Substitutions in a nanobody designed against 4a-hydroxytetrahydrobiopterin dehydratase

The target is 4a-hydroxytetrahydrobiopterin dehydratase from Sessilibacter corallicola.

Target sequence: MSQYSQMNERDIDQELSRLIGWIKIESEGIAKLEKVFSYRDYQQAVQSAQRVADLADEHNHHPLLIIEWGKLTVQWWTHSANGLSETDFNLARATDDLLFVPQ

Starting nanobody, numbered sequentially: QVQLQESGGGLVQPGGSLRLSCTASESSSGISSVGWYRQISGKERELVARISNLKGRTDYSDSVKGRFTITRDNTKNTVYLQMNSLKRGDTAVYYCNAFIVGPSSIGDIWGQGTQVTVSS

Predicted complex (target, then binder):
């Protein structure tokens, strides 16, 4: 609890290898996970954003969601760690499972 | 608490086949996906194949595509890995993994591993 800190680069690289389509970005010196999900229209992006919002509330950990016509951008990070924590990687995987649409 | 029961490992000749099974305990609530990872001696554990409980998304590592197939029997809480055309490079300890997304918990549950040895 009091020992919480951001992950080192090796651990980040390892956890990224367990994800598909997520990238590490840096915004104002803070490492974040980002993925863009594509949809047929705006309403599908909105509905998907709502599902991610429900997931976030359930786990009391909230992402940045950017809704555009046909796109949802999701960013996870841990503010108290000024970067990435294991929770961010777990929620990225949960987001993939939640938003997967079979072809 | 979810527990994973693995079976099906063993010794097989190159070109042979094995089927691994992973059965989750009756407490299946919150399992988001089930998969197989392997640890080749001297290397880090790596994804082999994964299937999501929601809508059946499957993911395979490049090294096993076309040779391995992951399937799920929803009625038995069991996931199978059919391993065909086995190569000596497939020798590893194979671990079942369940990814849990529940109201108060999120994370991985691991089996104890089963040895697969491909040798003539």
């Amino acid at each position: 609890m009091s020992q919480y800190s951001q992950m080192n680069e090796r651990d980040i690289d390892q956890e990224l290898s367990r994800l598909i389509g997520w990238i590490k970005i840096e915004s104002e010196g803070i490492a974040k996970l980002e993925k863009v999900f594509s949809y047929r229209d705006y309403q599908q992006a909105v509905q998907s954003a709502q599902r991610v919002a429900d997931l976030a509330d359930e786990h009391n950990h909230h992402p940045l969601l950017i809704i555009e016509w046909g796109k949802l951008t999701v960013q996870w990070w841990t503010h108290s760690a000024n970067g990435l924590s294991e929770t961010d990687f777990n929620l990225a995987r949960a987001t993939d499972d939640l938003l997967f649409v079979p072809q | 608490q979810v527990q994973l029961q693995e079976s099906g490992g063993g010794l097989v000749q190159p070109g042979g086949s094995l089927r691994l099974s992973c059965t989750a305990s009756e407490s299946s609530s919150g399992i988001s996906s089930v998969g197989w990872y392997r640890q080749i001696s001297g290397k880090e554990r790596e994804l082999v194949a994964r299937i999501s409980n929601l809508k059946g998304r499957t993911d395979y590592s490049d090294s096993v595509k076309g040779r391995f197939t992951i399937t799920r029997d929803n009625t038995k809480n069991t996931v199978y890995l059919q391993m065909n055309s086995l190569k000596r490079g497939d020798t590893a300890v194979y671990y079942c993994n369940a990814f849990i997304v529940g109201p108060s918990s999120i994370g991985d549950i691991w089996g104890q591993g089963t040895q697969v040895t491909v040798s003539s």

Every structure and outcome here comes from a model's prediction, and none from an experiment.

The first step combines S32N in CDR1 with D59F in CDR2, and binding probably deteriorates. In the starting design, S32 hydrogen-bonds to target D97 and D59 rests against target I20. The variant cannot be placed reliably on the target, so neither substitution can be singled out. The starting design stays as the parent, the best design so far.

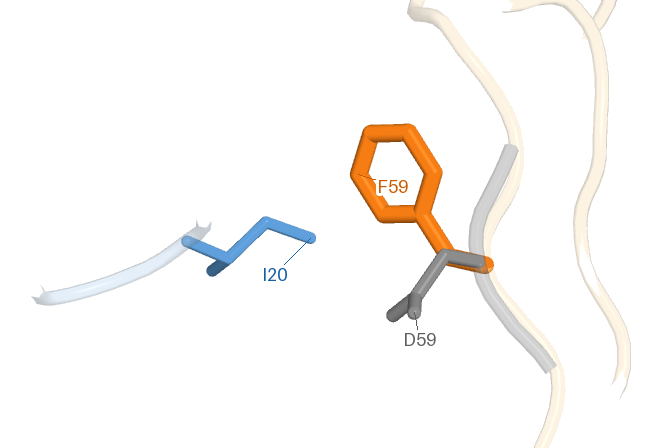
D59F near target I20, with the variant overlaid on the earlier pose, the old side chain gray, the new one orange and the target blue. These views use one predicted model apiece and draw its polar contacts as dashes; some don't hold up in repeat predictions, and the text doesn't count them.

D108Q, placed in the parent's CDR3, shifts predicted binding unfavorably. D108 forms salt bridges with target R18 and R93, and the neutral amide leaves no dependable pose. This parent seems to rely on that charge pairing, so D108 stays.

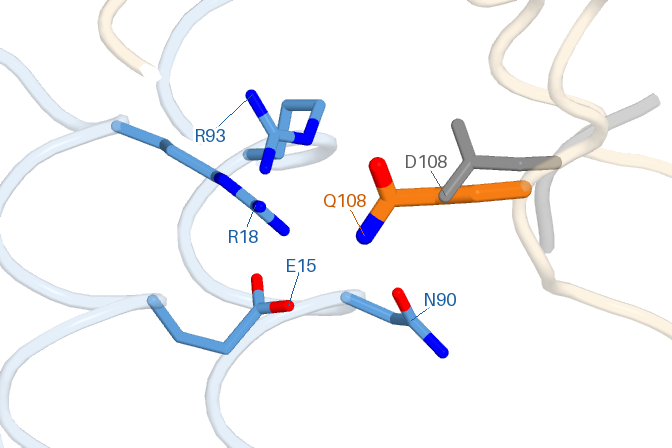
D108Q with target E15, R18, N90 and R93.

Taken together, R50Q in CDR2 and D108G appear to disfavor binding in the model. R50 hydrogen-bonds to the backbone of target R18 but lies near the like-charged R93. Any relief of that repulsion comes with the loss of D108's salt bridges, and the pose is again uncertain. Both are dropped.

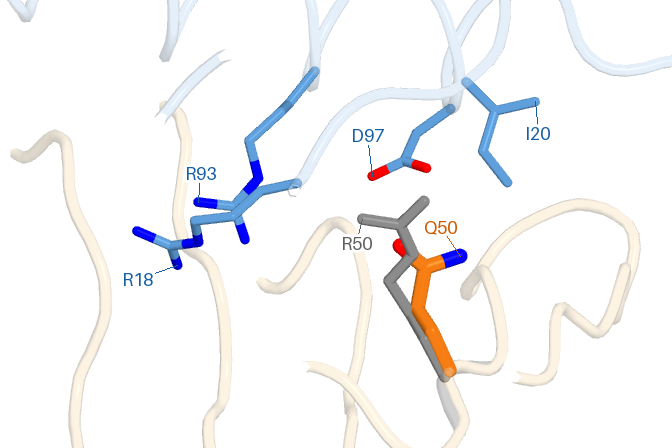
R50Q overlaid on the earlier pose, with target R18, I20, R93 and D97.

Checked in silico, R57G in CDR2 looks like an upgrade. The arginine lies against target F100 but close to the positive K35, whereas glycine only grazes F100 and P102. Binder Y37 gains a hydrogen bond to target R93 and binder D59 reaches F100, while binder K55 leaves P102. Shedding bulk and repulsion plausibly lets the loop settle. This becomes the parent.

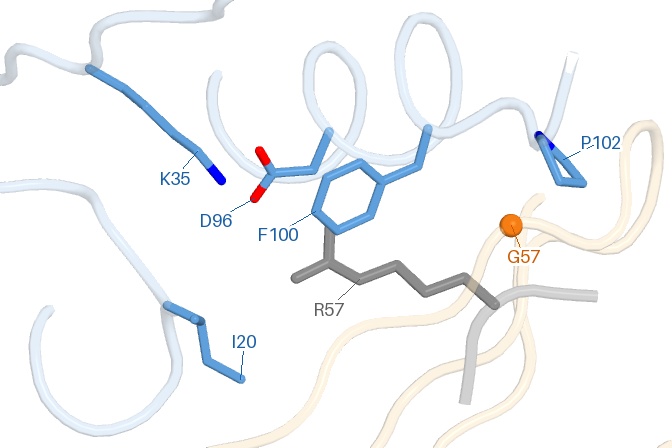
R57G with target I20, K35, D96, F100 and P102.

With K55R in CDR2 and S104G in CDR3, predicted affinity comes out ahead of the parent. The lysine leans on target V101. Arginine keeps that contact, adds packing on target L98 and hydrogen-bonds to its backbone, despite the nearby positive R51. Binder position 104 has no lasting contact either way. The visible gains are at 55, but the substitutions are not separated, and both carry forward.

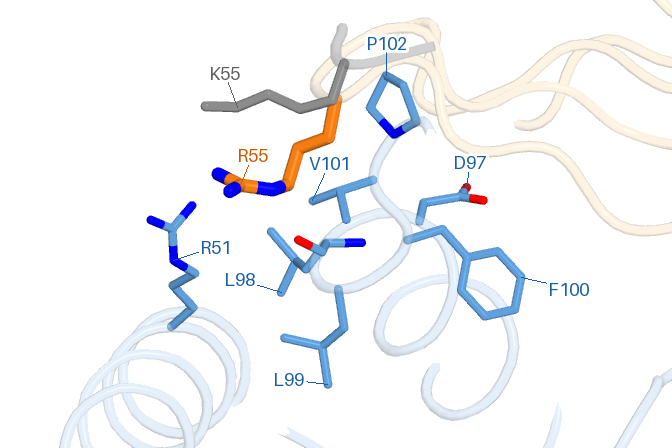
K55R with target R51 and the stretch from D97 to P102.

Once S33A enters CDR1, the modelled interaction weakens. The serine hydrogen-bonds to target D97, which alanine, lacking a hydroxyl, hardly reaches. Binder Y37 also loses its packing on target R18, and binder R55 its bond to the L98 backbone. A polar link to D97 seems useful here, and the parent stands.

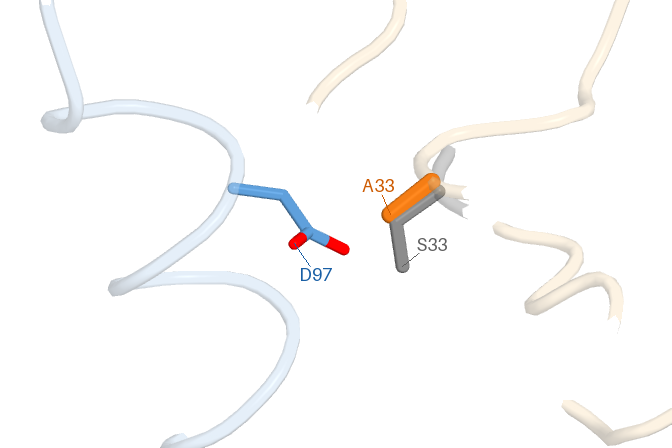
S33A beside target D97.

For the R55M variant, binding probably stays about the same. Methionine keeps the packing on target V101 and gives up both the L98 contacts and the repulsion from R51, which may cancel out. Binder E44 also leaves target Q14. The charge at 55 looks dispensable, though the parent keeps R55.

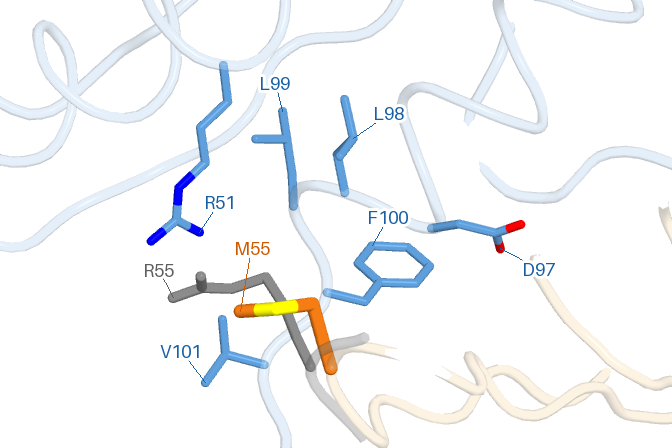
R55M with target R51 and D97 through V101.

Putting S32A and D59E into the parent shifts predicted binding sharply for the worse. A32 still touches target D97 but cannot hydrogen-bond to it. E59 keeps the packing on target I20 and F100 and gains a salt bridge to K35, while approaching the negative D96. The lost bond or the new repulsion could be responsible, and neither substitution is kept.

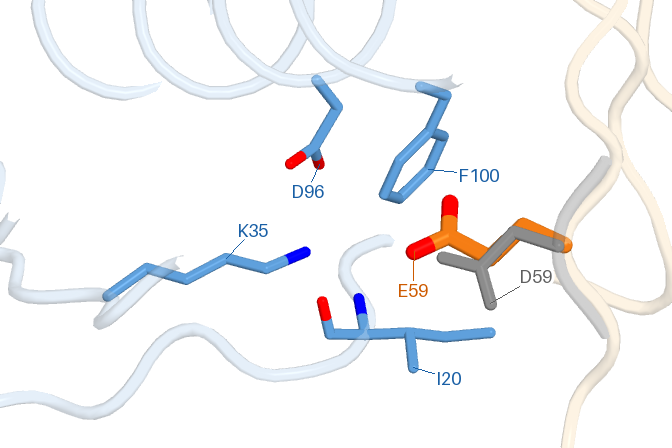
D59E with target I20, K35, D96 and F100.

On its own, V101K in the binder's CDR3 is predicted to disfavor binding. The valine only brushes target L55, H59 and A94. Lysine packs on L55, while binder S32 loses its packing on target D97. A charged group may sit poorly by this largely nonpolar patch, so the valine stays.

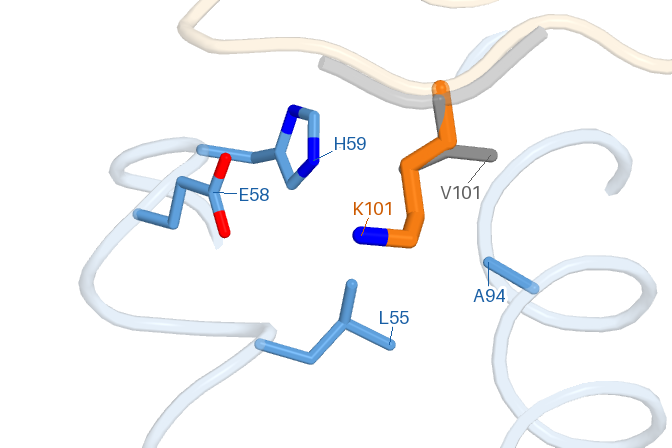
Binder V101K with target L55, E58, H59 and A94.

In silico, F99Y in CDR3 looks like a downgrade. Phenylalanine packs on target N90, R93 and A94. Tyrosine hydrogen-bonds to the side chain and backbone of N90 and stays on R93, but leaves A94 to binder V101. The new bonds may not repay burying a hydroxyl, and the substitution is dropped.

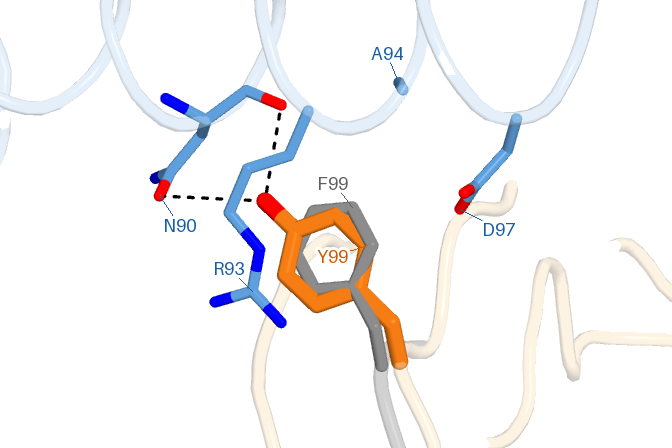
F99Y with target N90, R93, A94 and D97.

The computed affinity of the S33G and F99L variant comes out ahead. G33 bonds to target D97 through its backbone, replacing the serine's link, and the smaller leucine still packs on target R93 and A94. Binder G102 and S105 gain backbone hydrogen bonds to target H59, although binder Y37, R50 and R55 each lose a polar contact. CDR3 may be seating better. The pair shares the credit and forms the new parent.

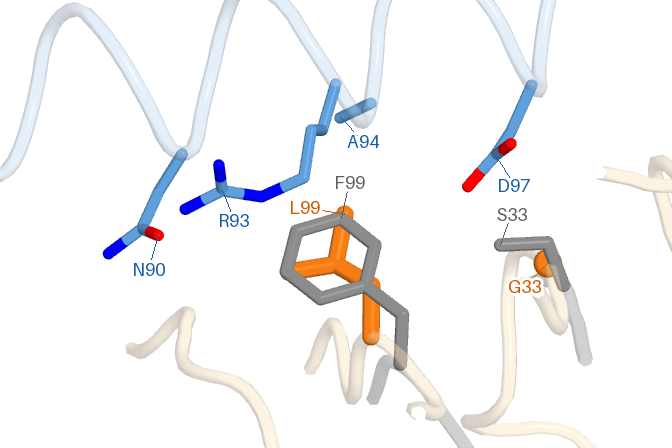
F99L and S33G with target N90, R93, A94 and D97.

With R55G introduced, the predicted interaction weakens. Arginine packs on target V101, while glycine holds no stable contact. Since methionine is tolerated, what seems to count is a side chain long enough to reach that hydrophobic surface. R55 remains.

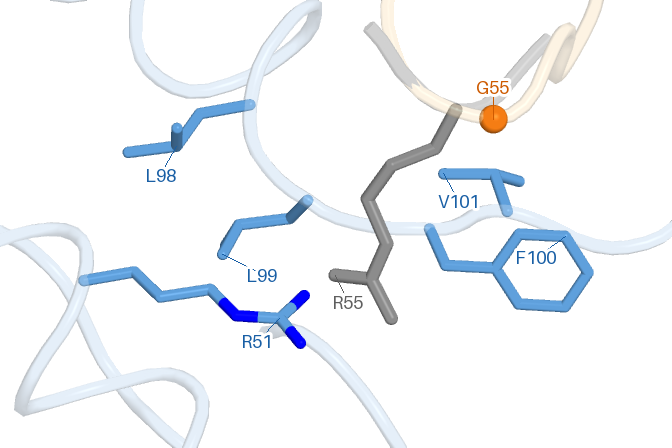
R55G with target R51 and L98 through V101.

For the G57T variant, binding probably worsens. Glycine lightly touches target F100, V101 and P102, and threonine skims only F100. Binder R45 gains packing on target R18, but binder L47, S52 and R55 lose contacts with target L19, D97 and V101, respectively. A branched side chain may nudge CDR2 out of place, so glycine stays.

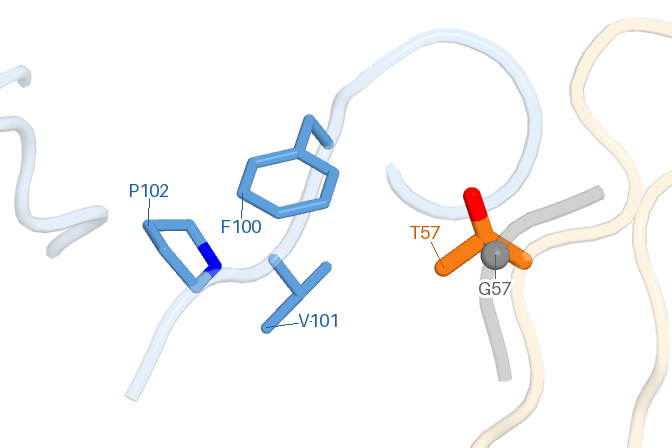
G57T with target F100, V101 and P102.

D108Q, placed in the current parent, shifts predicted binding favorably. The aspartate now pairs only with target R93. Glutamine packs on that residue and hydrogen-bonds to target N90, while binder L54 gains packing on target D97 and L98, and binder R55 regains its bond to the L98 backbone. The same substitution hurts the starting design, perhaps because D108 holds two arginines there. This time it carries forward.

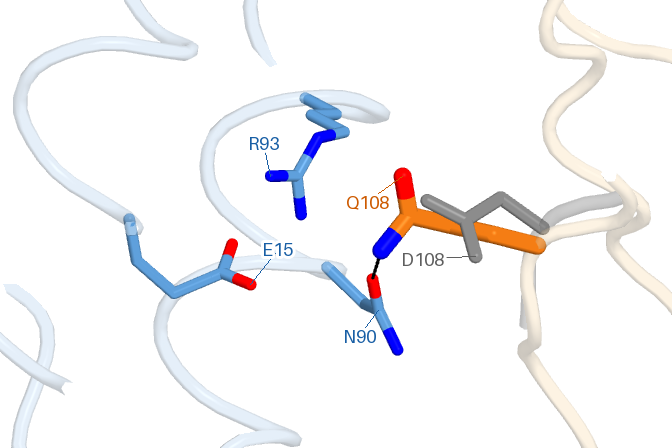
D108Q with target E15, N90 and R93.

Taken alone, G102N in CDR3 appears neutral for predicted binding. Both residues make only glancing contact with target H59. Binder E44 gains a salt bridge to target R10, while binder L54 leaves D97 and binder G57 loses a backbone bond to F100. The exchange seems even, and the parent is unchanged.

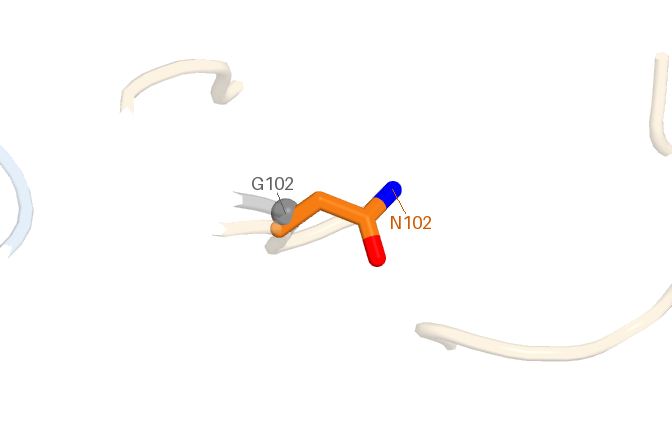
G102N, with no target residue near enough to draw.

Checked in silico, S32F with I106V in CDR3 looks like a large downgrade. Phenylalanine spreads over target A94, D97 and L98 but forfeits the hydrogen bond to D97. Valine keeps isoleucine's packing on target H59, N90 and L91 and adds a backbone bond to N90. Framework R45 and L47 lose their backbone bonds to target S17. The bulky ring may be tilting the binder, though it is not tested alone. Both are rejected.

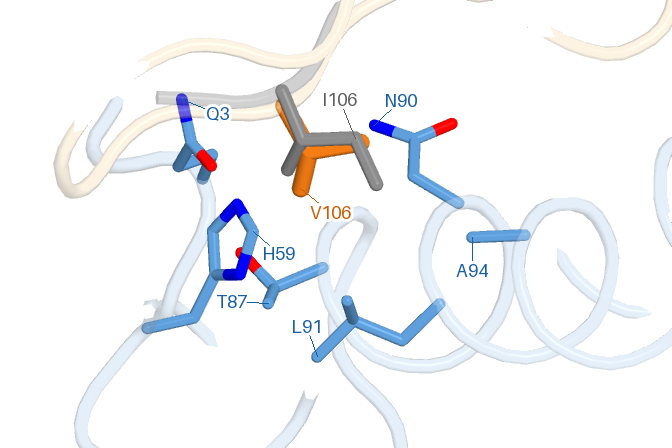
I106V with target Q3, H59, T87, N90, L91 and A94.

With D59L and L99A, predicted affinity comes out about even. L59 keeps target F100 and swaps I20 for D96, while A99 retains only R93 of its three target partners. Binder R50 and W110 gain packing on target R93 and R18, respectively, but binder L54 and R55 lose contacts at D97 and L98. Gains may mask losses, and the parent stands.

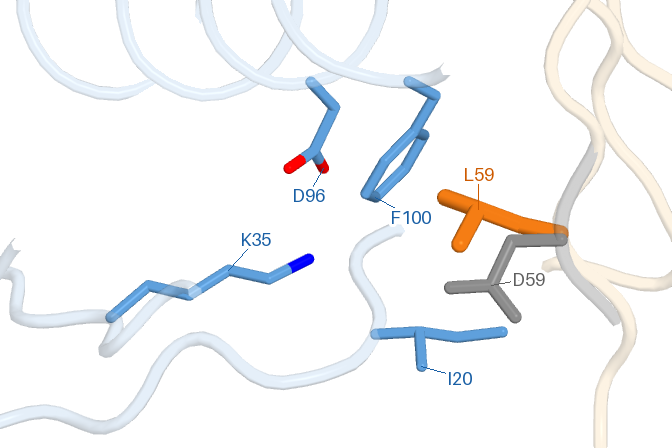
D59L with target I20, K35, D96 and F100.

Once G57S is introduced, the modelled interaction weakens. Glycine makes a backbone-to-backbone hydrogen bond with target F100, whereas serine merely brushes target L99 and F100. Binder R45 and L47 also lose their bonds to target S17. Even a small side chain seems to obstruct the close approach, so G57 is retained.

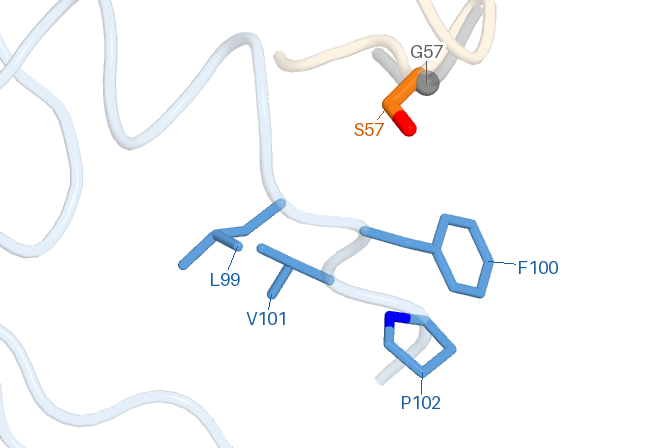
G57S with target L99 through P102.

For the N53I variant in CDR2, binding probably improves. Neither residue keeps a steady contact with the target. Binder L54 loses its packing on target D97, and binder G104 a backbone bond to target E58, so the contacts do not explain the gain. The substitution is kept.

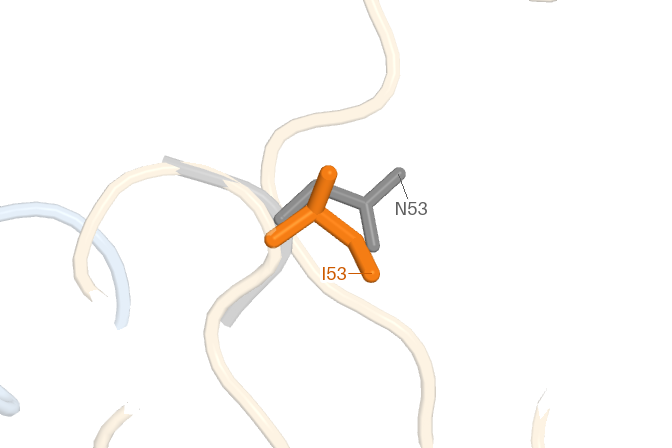
N53I, with no target residue within drawing range.

That variant is the best overall, carrying S33G, N53I, K55R, R57G, F99L, S104G and D108Q. It is predicted to bind far better than the starting design, with a confidently modelled interface.

Final sequence: QVQLQESGGGLVQPGGSLRLSCTASESSSGISGVGWYRQISGKERELVARISILRGGTDYSDSVKGRFTITRDNTKNTVYLQMNSLKRGDTAVYYCNALIVGPGSIGQIWGQGTQVTVSS

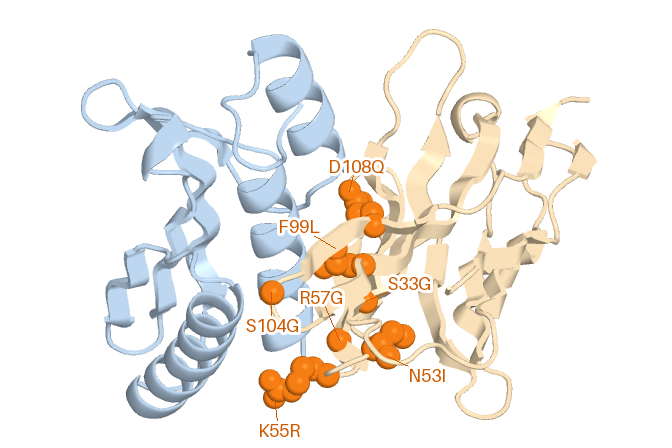
The final complex, with the target pale blue, the binder pale orange and side chains that differ from the start as orange spheres.

The predictions favor a binder that surrounds target D97 with hydrogen bonds from S32, G33 and S52 and a salt bridge from R50. In CDR2 they favor a long side chain at 55 to reach target V101, and glycine at 57 so the backbone can meet target F100. In CDR3 they favor nonpolar residues at 99 and 106 against target N90 through A94, with backbone bonds to target H59. Glutamine suits 108 in the mature interface, while the starting one prefers aspartate. Framework R45 and L47 add backbone bonds around target S17.

The predictions argue against alanine at 33, glycine at 55, arginine, serine or threonine at 57, tyrosine at 99 and lysine at 101. Replacing S32 also looks risky, though it is only ever changed alongside another residue.